Target, the Hint domain-containing protein from Shimia: MSLATNEQLPLDEFPDADCAEGNEFTGVWTIPGFLGKTKVMTSFGNLPIEALRLRDPVKTRSGHFRKVAWVDQLSLDRDFTFDVPDALPVQIGRGTLGPNFPLTDVCMSPEQIILPTKHGGKPVLARDLVGRPRIIRPFPRTFTYYLFHCGQPEDVLVDGMWCQTSP

Starting minibinder: MLERELERLRREIKRKVKRYFYMMISQYRRRVRDSPDESTEEPMGWWRFFRKLRRFFRRAMAKLEEELEEELEELE

A model of the two together, with the target as the first chain:
Amino acid sequence: MSLATNEQLPLDEFPDADCAEGNEFTGVWTIPGFLGKTKVMTSFGNLPIEALRLRDPVKTRSGHFRKVAWVDQLSLDRDFTFDVPDALPVQIGRGTLGPNFPLTDVCMSPEQIILPTKHGGKPVLARDLVGRPRIIRPFPRTFTYYLFHCGQPEDVLVDGMWCQTSP
Amino acid sequence: MLERELERLRREIKRKVKRYFYMMISQYRRRVRDSPDESTEEPMGWWRFFRKLRRFFRRAMAKLEEELEEELEELE
Repeated sequence: MSLATNEQLPLDEFPDADCAEGNEFTGVWTIPGFLGKTKVMTSFGNLPIEALRLRDPVKTRSGHFRKVAWVDQLSLDRDFTFDVPDALPVQIGRGTLGPNFPLTDVCMSPEQIILPTKHGGKPVLARDLVGRPRIIRPFPRTFTYYLFHCGQPEDVLVDGMWCQTSP
Repeated sequence: MLERELERLRREIKRKVKRYFYMMISQYRRRVRDSPDESTEEPMGWWRFFRKLRRFFRRAMAKLEEELEEELEELE
């Protein structure tokens, strides 16, 4: 009732869900991100992504440190992931992509794009690595995806892996 | 008894609203990503949508909780 008195949903800014891309509400998750203990290389050293703040200078593959322009987080639980299992994280086991690469087990969204070699390589979605030994989809009770970008497309160093970010 | 049922309903509504919020963002990002020539000339593409939608749902949930608190107080 009170929702009706405040304002309409801004539906004119939302695309029609039904059209050219099929049924988005069939449980397709497209949002990138990393679990909070994932380390991001900054000028201050490796920081857990949950501690990353606006204006922090993040190391980028271009060689420049770029300031974080935006951060956000999405918290999920089993009630959500039972309905939308596509949102479950991908765990990339330590050393699965090469010697000491990644340096630790890393959990990220299946929609996170990474560069799968130490020097970059052809970008891949984390979900497309599932099926390799020690790259799995865990089923945690709760977890949070942390997201950020630097105001423009950048490759950032995450636990030794170059990972794409963009606005 | 009625208070317990209202609290259960409150939790259920919050859960469903959060699901709609996340899936609307996910759907929007898919469209922006898959049709870049139509709507993605802006540097803040789906993040601007994300921010607007988060603000809207945050306000809507705050209103709902205010209404529910008033109903619970009337029950005393």

All structures and binding effects described here are computed predictions rather than measurements.

## Candidate 1

R29->N, in the binder's first helix, is expected to reduce affinity sharply. Arginine hydrogen-bonds to the backbone of target T30 and lies against P32. The shorter asparagine still bonds to T30 but loses P32, so reach may matter here. The binder also shifts, breaking the links from its R15, K18 and R19 to target D79, S75 and D83, respectively.

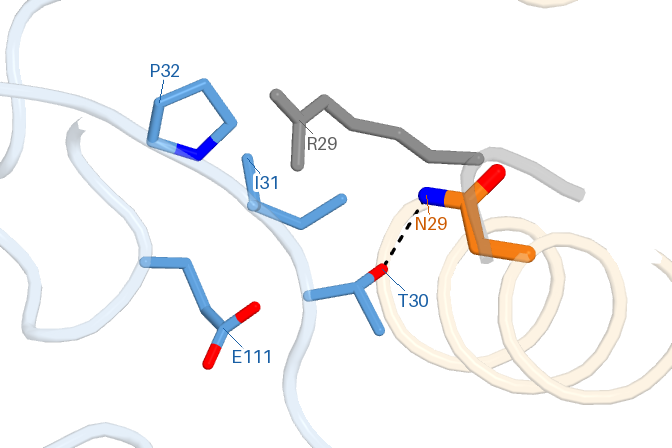
R29->N beside target T30, I31, P32 and E111, with the old side chain gray, the new one orange and target residues blue. Throughout, dashed lines are the polar contacts of just the one model drawn; the description keeps to bonds found in a majority of the models.

## Candidate 2

With W46->Y/R54->K, both in the second helix, computed binding goes down steeply. Tryptophan covers target I31, P32 and L147, whereas the smaller tyrosine only grazes I31 and P167. Lysine keeps the salt bridge to target D72 but drops arginine's hydrogen bond to the Q73 backbone, and the pose shifts. Lost nonpolar coverage is a plausible cause, though neither mutation is isolated.

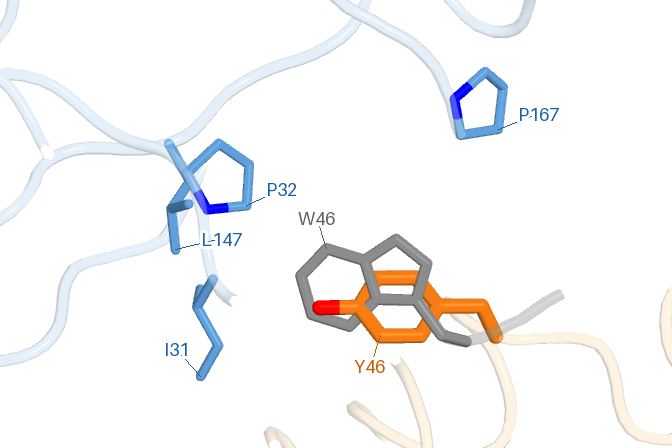
W46->Y with target I31, P32, L147 and P167.

## Candidate 3

A60->S leaves predicted binding about the same. Neither side chain at this second-helix position touches the target steadily, which probably explains why the added hydroxyl matters little. The starting sequence remains the working design.

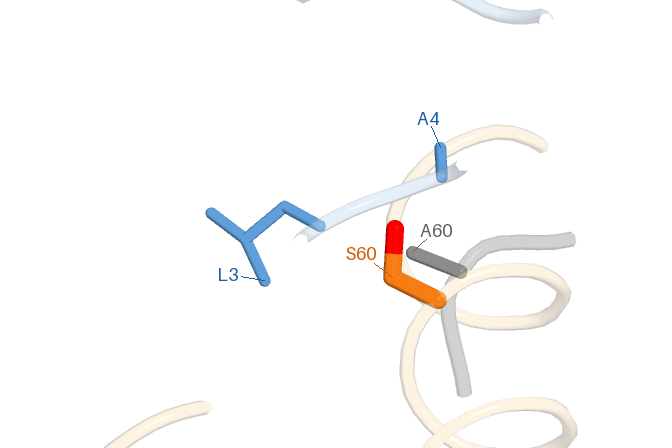
A60->S with target L3 and A4.

## Candidate 4

The model makes R30->P/F49->K far less likely to bind. Arginine rests on target T30, which proline only brushes, and proline may also distort the first helix. In the second helix, lysine gives up phenylalanine's aromatic contact with target F14. The binder moves and its S26 loses a hydrogen bond to the target V28 backbone. Either mutation could be responsible.

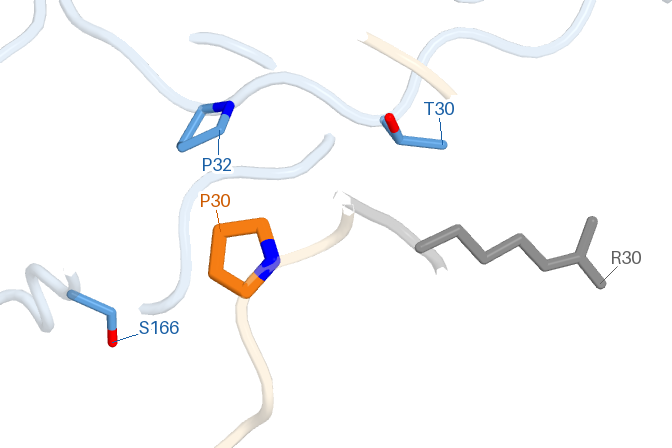
R30->P with target T30, P32 and S166, the old binder overlaid on the new pose.

## Candidate 5

W47->S is expected to enhance affinity. The second-helix tryptophan lies against target W70, H149 and P167. Serine keeps the W70 contact and hydrogen-bonds to H149, suggesting that a small polar group fits here better than a bulky ring. Binder M23, Q27 and R30 also gain contacts with target F80, C19 and T26, respectively. This becomes the working design.

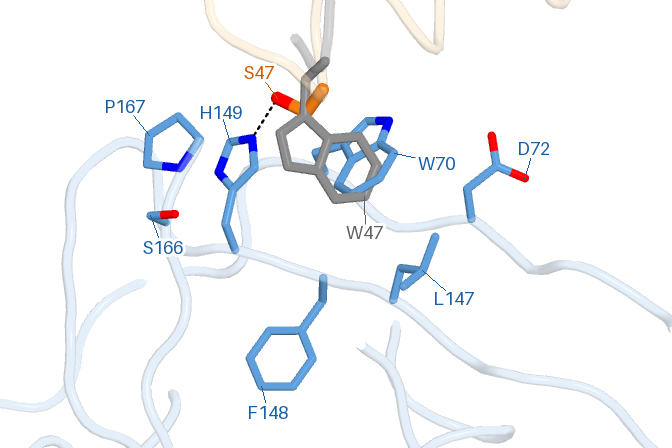
W47->S among target residues including W70, H149 and P167.

## Candidate 6

R33->Q/F49->R is computed to be strongly unfavorable relative to the new working design. Neutral glutamine loses the first helix's salt bridge to target E111, while arginine at 49 leaves target F14 for E13. The binder slips much as in candidate 1. Both charged replacements of binder F49 fare badly, consistent with a need for nonpolar contact, but each comes with another mutation.

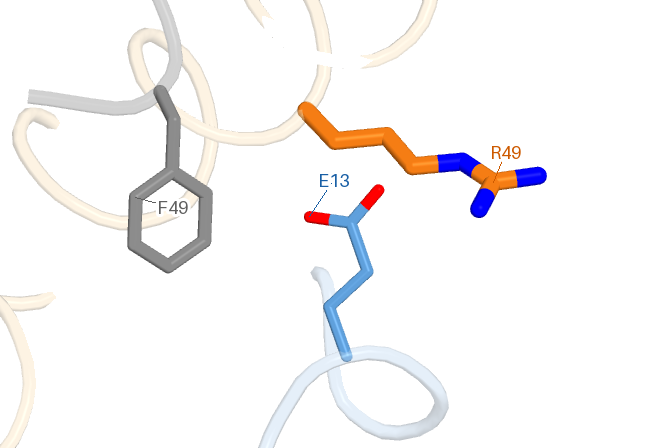
F49->R with target E13, the old binder overlaid on the new pose.

## Candidate 7

Computed binding falls sharply with S26->W. This first-helix serine hydrogen-bonds to target T30 and to the backbone at V28 and T30, and sits against I31. Tryptophan touches target T30, I31, P32, W70 and L147, but loses those bonds, and the binder adopts a different pose. The site apparently needs a small hydrogen-bonding residue close to the target loop.

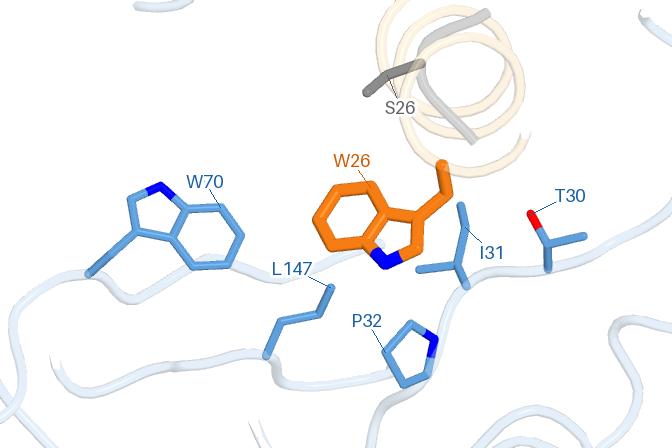
S26->W with target T30, I31, P32, W70 and L147, the old binder overlaid on the new pose.

## Candidate 8

F50->K/F57->T is much less likely to bind, by the model. F50, in the second helix, spans target W70, D72, L74 and L147. Lysine gains a salt bridge to D72 but leaves both leucines, and the pose shifts. Position 57 has no steady contact before or after, so lost hydrophobic packing at 50 is the likelier, though unproven, cause.

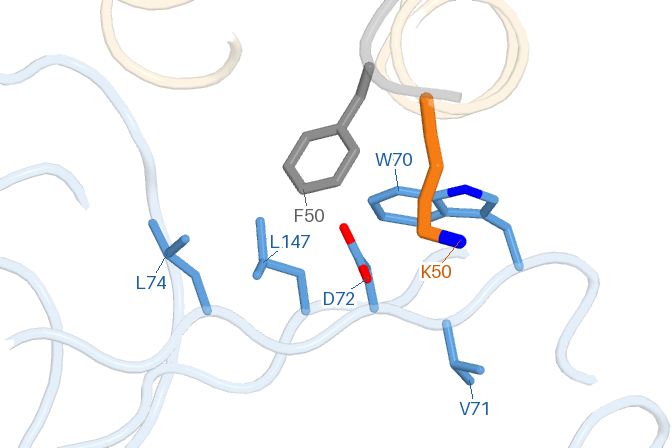
F50->K with target W70, V71, D72, L74 and L147.

## Candidate 9

R54->T is expected to reduce affinity greatly. Short, neutral threonine keeps neither the salt bridge to target D72 nor the hydrogen bond to the Q73 backbone. In the shifted pose, binder K18 and Y22 also lose contacts with target S75. A long, positive side chain seems necessary to reach the acidic D72.

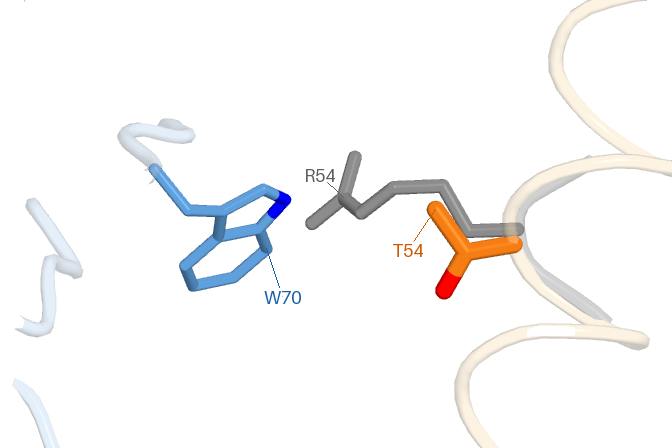
R54->T with target W70, the old binder overlaid on the new pose.

## Candidate 10

For R31->Q/F56->Y, computed binding goes down markedly. In the working design, first-helix R31 touches target D16 and forms a salt bridge with D18, while second-helix F56 lies on target L9 and P10. Neither replacement holds a steady contact, and the binder shifts. Removing the charge or adding a hydroxyl at a nonpolar contact could each contribute.

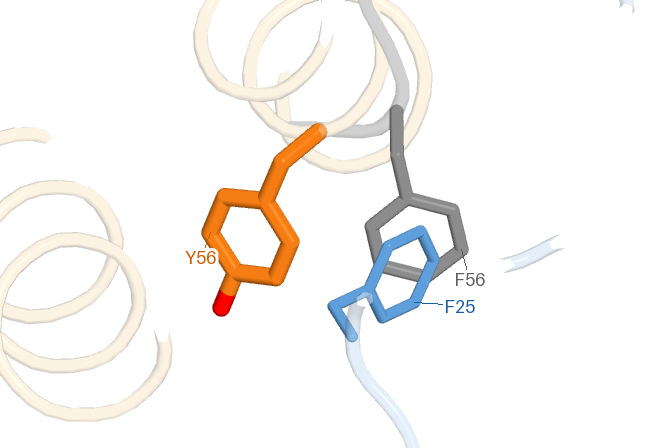
F56->Y with target F25, the old binder overlaid on the new pose.

## Candidate 11

M23->L/F57->N is computed to be unfavorable. The flexible first-helix methionine reaches target F25, G27, F80 and V84, but branched leucine retains only F80 and V84, and the pose shifts. Position 57 again has no steady contact in either form. A poorer fit at 23 may explain the decline, although an indirect effect of asparagine cannot be excluded.

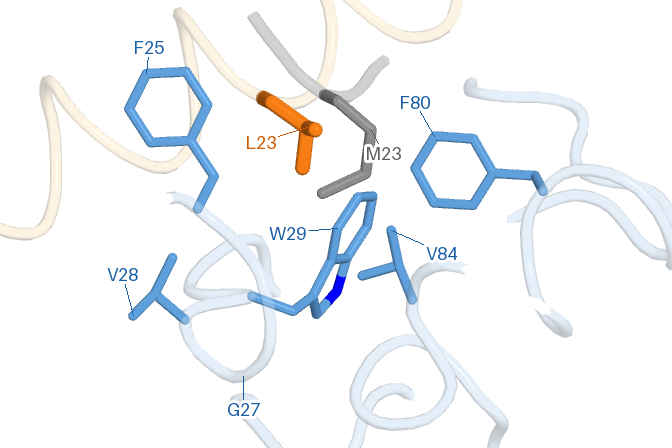
M23->L with target residues including F25, G27, F80 and V84.

## Candidate 12

F50->M/R51->K is predicted to be far less likely to bind. Methionine keeps only target W70 from phenylalanine's patch, and lysine loses arginine's contact with that same ring. The binder shifts, and its S26 loses hydrogen bonds to the target backbone at V28 and T30. Together with candidate 8, this suggests that position 50 benefits from a broad aromatic face, though neither candidate changes it alone.

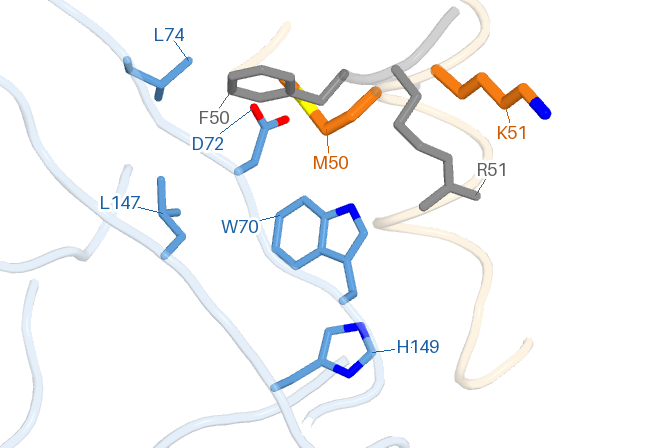
F50->M/R51->K with target W70, D72, L74, L147 and H149.

## Candidate 13

Computed binding goes up with R19->K/R54->K. In the first helix, K19 preserves the contact with target F80 and the salt bridge to D83, and adds F25. K54 keeps the salt bridge to target D72 without the Q73 hydrogen bond. Binder K52 also gains a salt bridge to target E13. Neither mutation can be credited alone, but lysine at 54 appears tolerable, which points toward W46->Y as the liability in candidate 2. Both lysines join S47 in the working design.

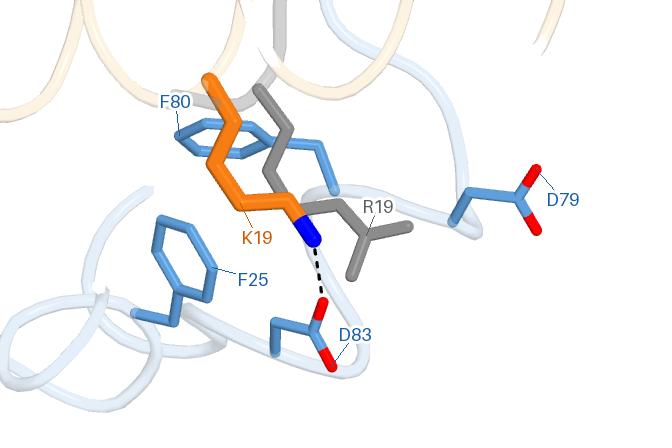
R19->K with target F25, D79, F80 and D83.

## Candidate 14

E71->A is computed to be essentially neutral. Neither residue at this position, late in the second helix, contacts the target steadily, so the charge probably contributes little. The mutation is not kept.

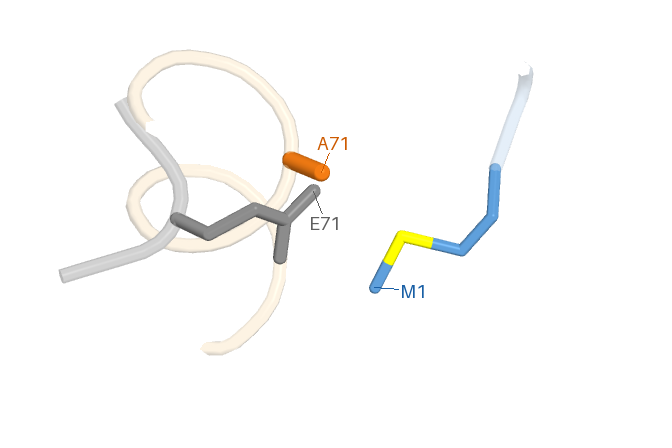
E71->A with target M1, the old binder overlaid on the new pose.

## Candidate 15

Expected affinity is about unchanged by E67->V. This second-helix position also lacks a steady target contact with either residue. Binder Q27 loses its contact with target C19 at no evident cost, and the working design stands.

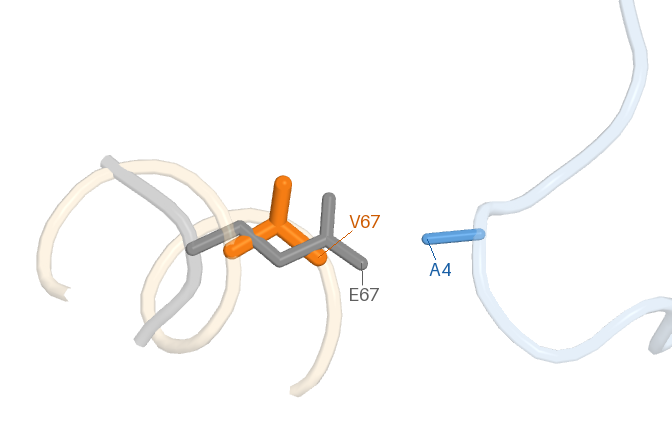
E67->V with target A4.

## Resulting design

The best design is candidate 13, which carries R19->K/W47->S/R54->K. It is more likely to bind than the starting sequence, by the model, and its interface is predicted with confidence.

Final sequence: MLERELERLRREIKRKVKKYFYMMISQYRRRVRDSPDESTEEPMGWSRFFRKLKRFFRRAMAKLEEELEEELEELE

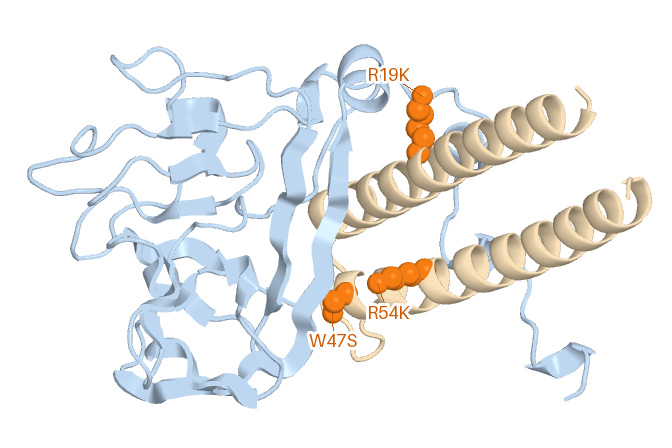
The final complex, with the target pale blue, the binder pale orange and side chains that differ from the start as orange spheres.

## What the target favors

The predictions favor small hydrogen-bonding residues at binder positions 26, against the target's V28–I31 loop, and 47, beside target H149. Long, positive side chains suit binder 29, near target T30 and P32, and binder 19 and 54, opposite target D83 and D72. Binder Y22 spans target W29, L74–L76 and F80 but was never varied.

Paired mutations suggest, less firmly, keeping binder W46 and F50 over the target's I31, W70, L74 and L147 surface, M23 against target F80 and V84, and F49 and F56 against target F14 and L9. They likewise support retaining the binder arginines at 30, 31, 33 and 51.

The predictions argue against bulk at binder 26 and short, neutral residues at 29 or 54, and more tentatively against proline at 30 or charge at 49 and 50. The mutations tried at binder 60, 67 and 71 make little computed difference.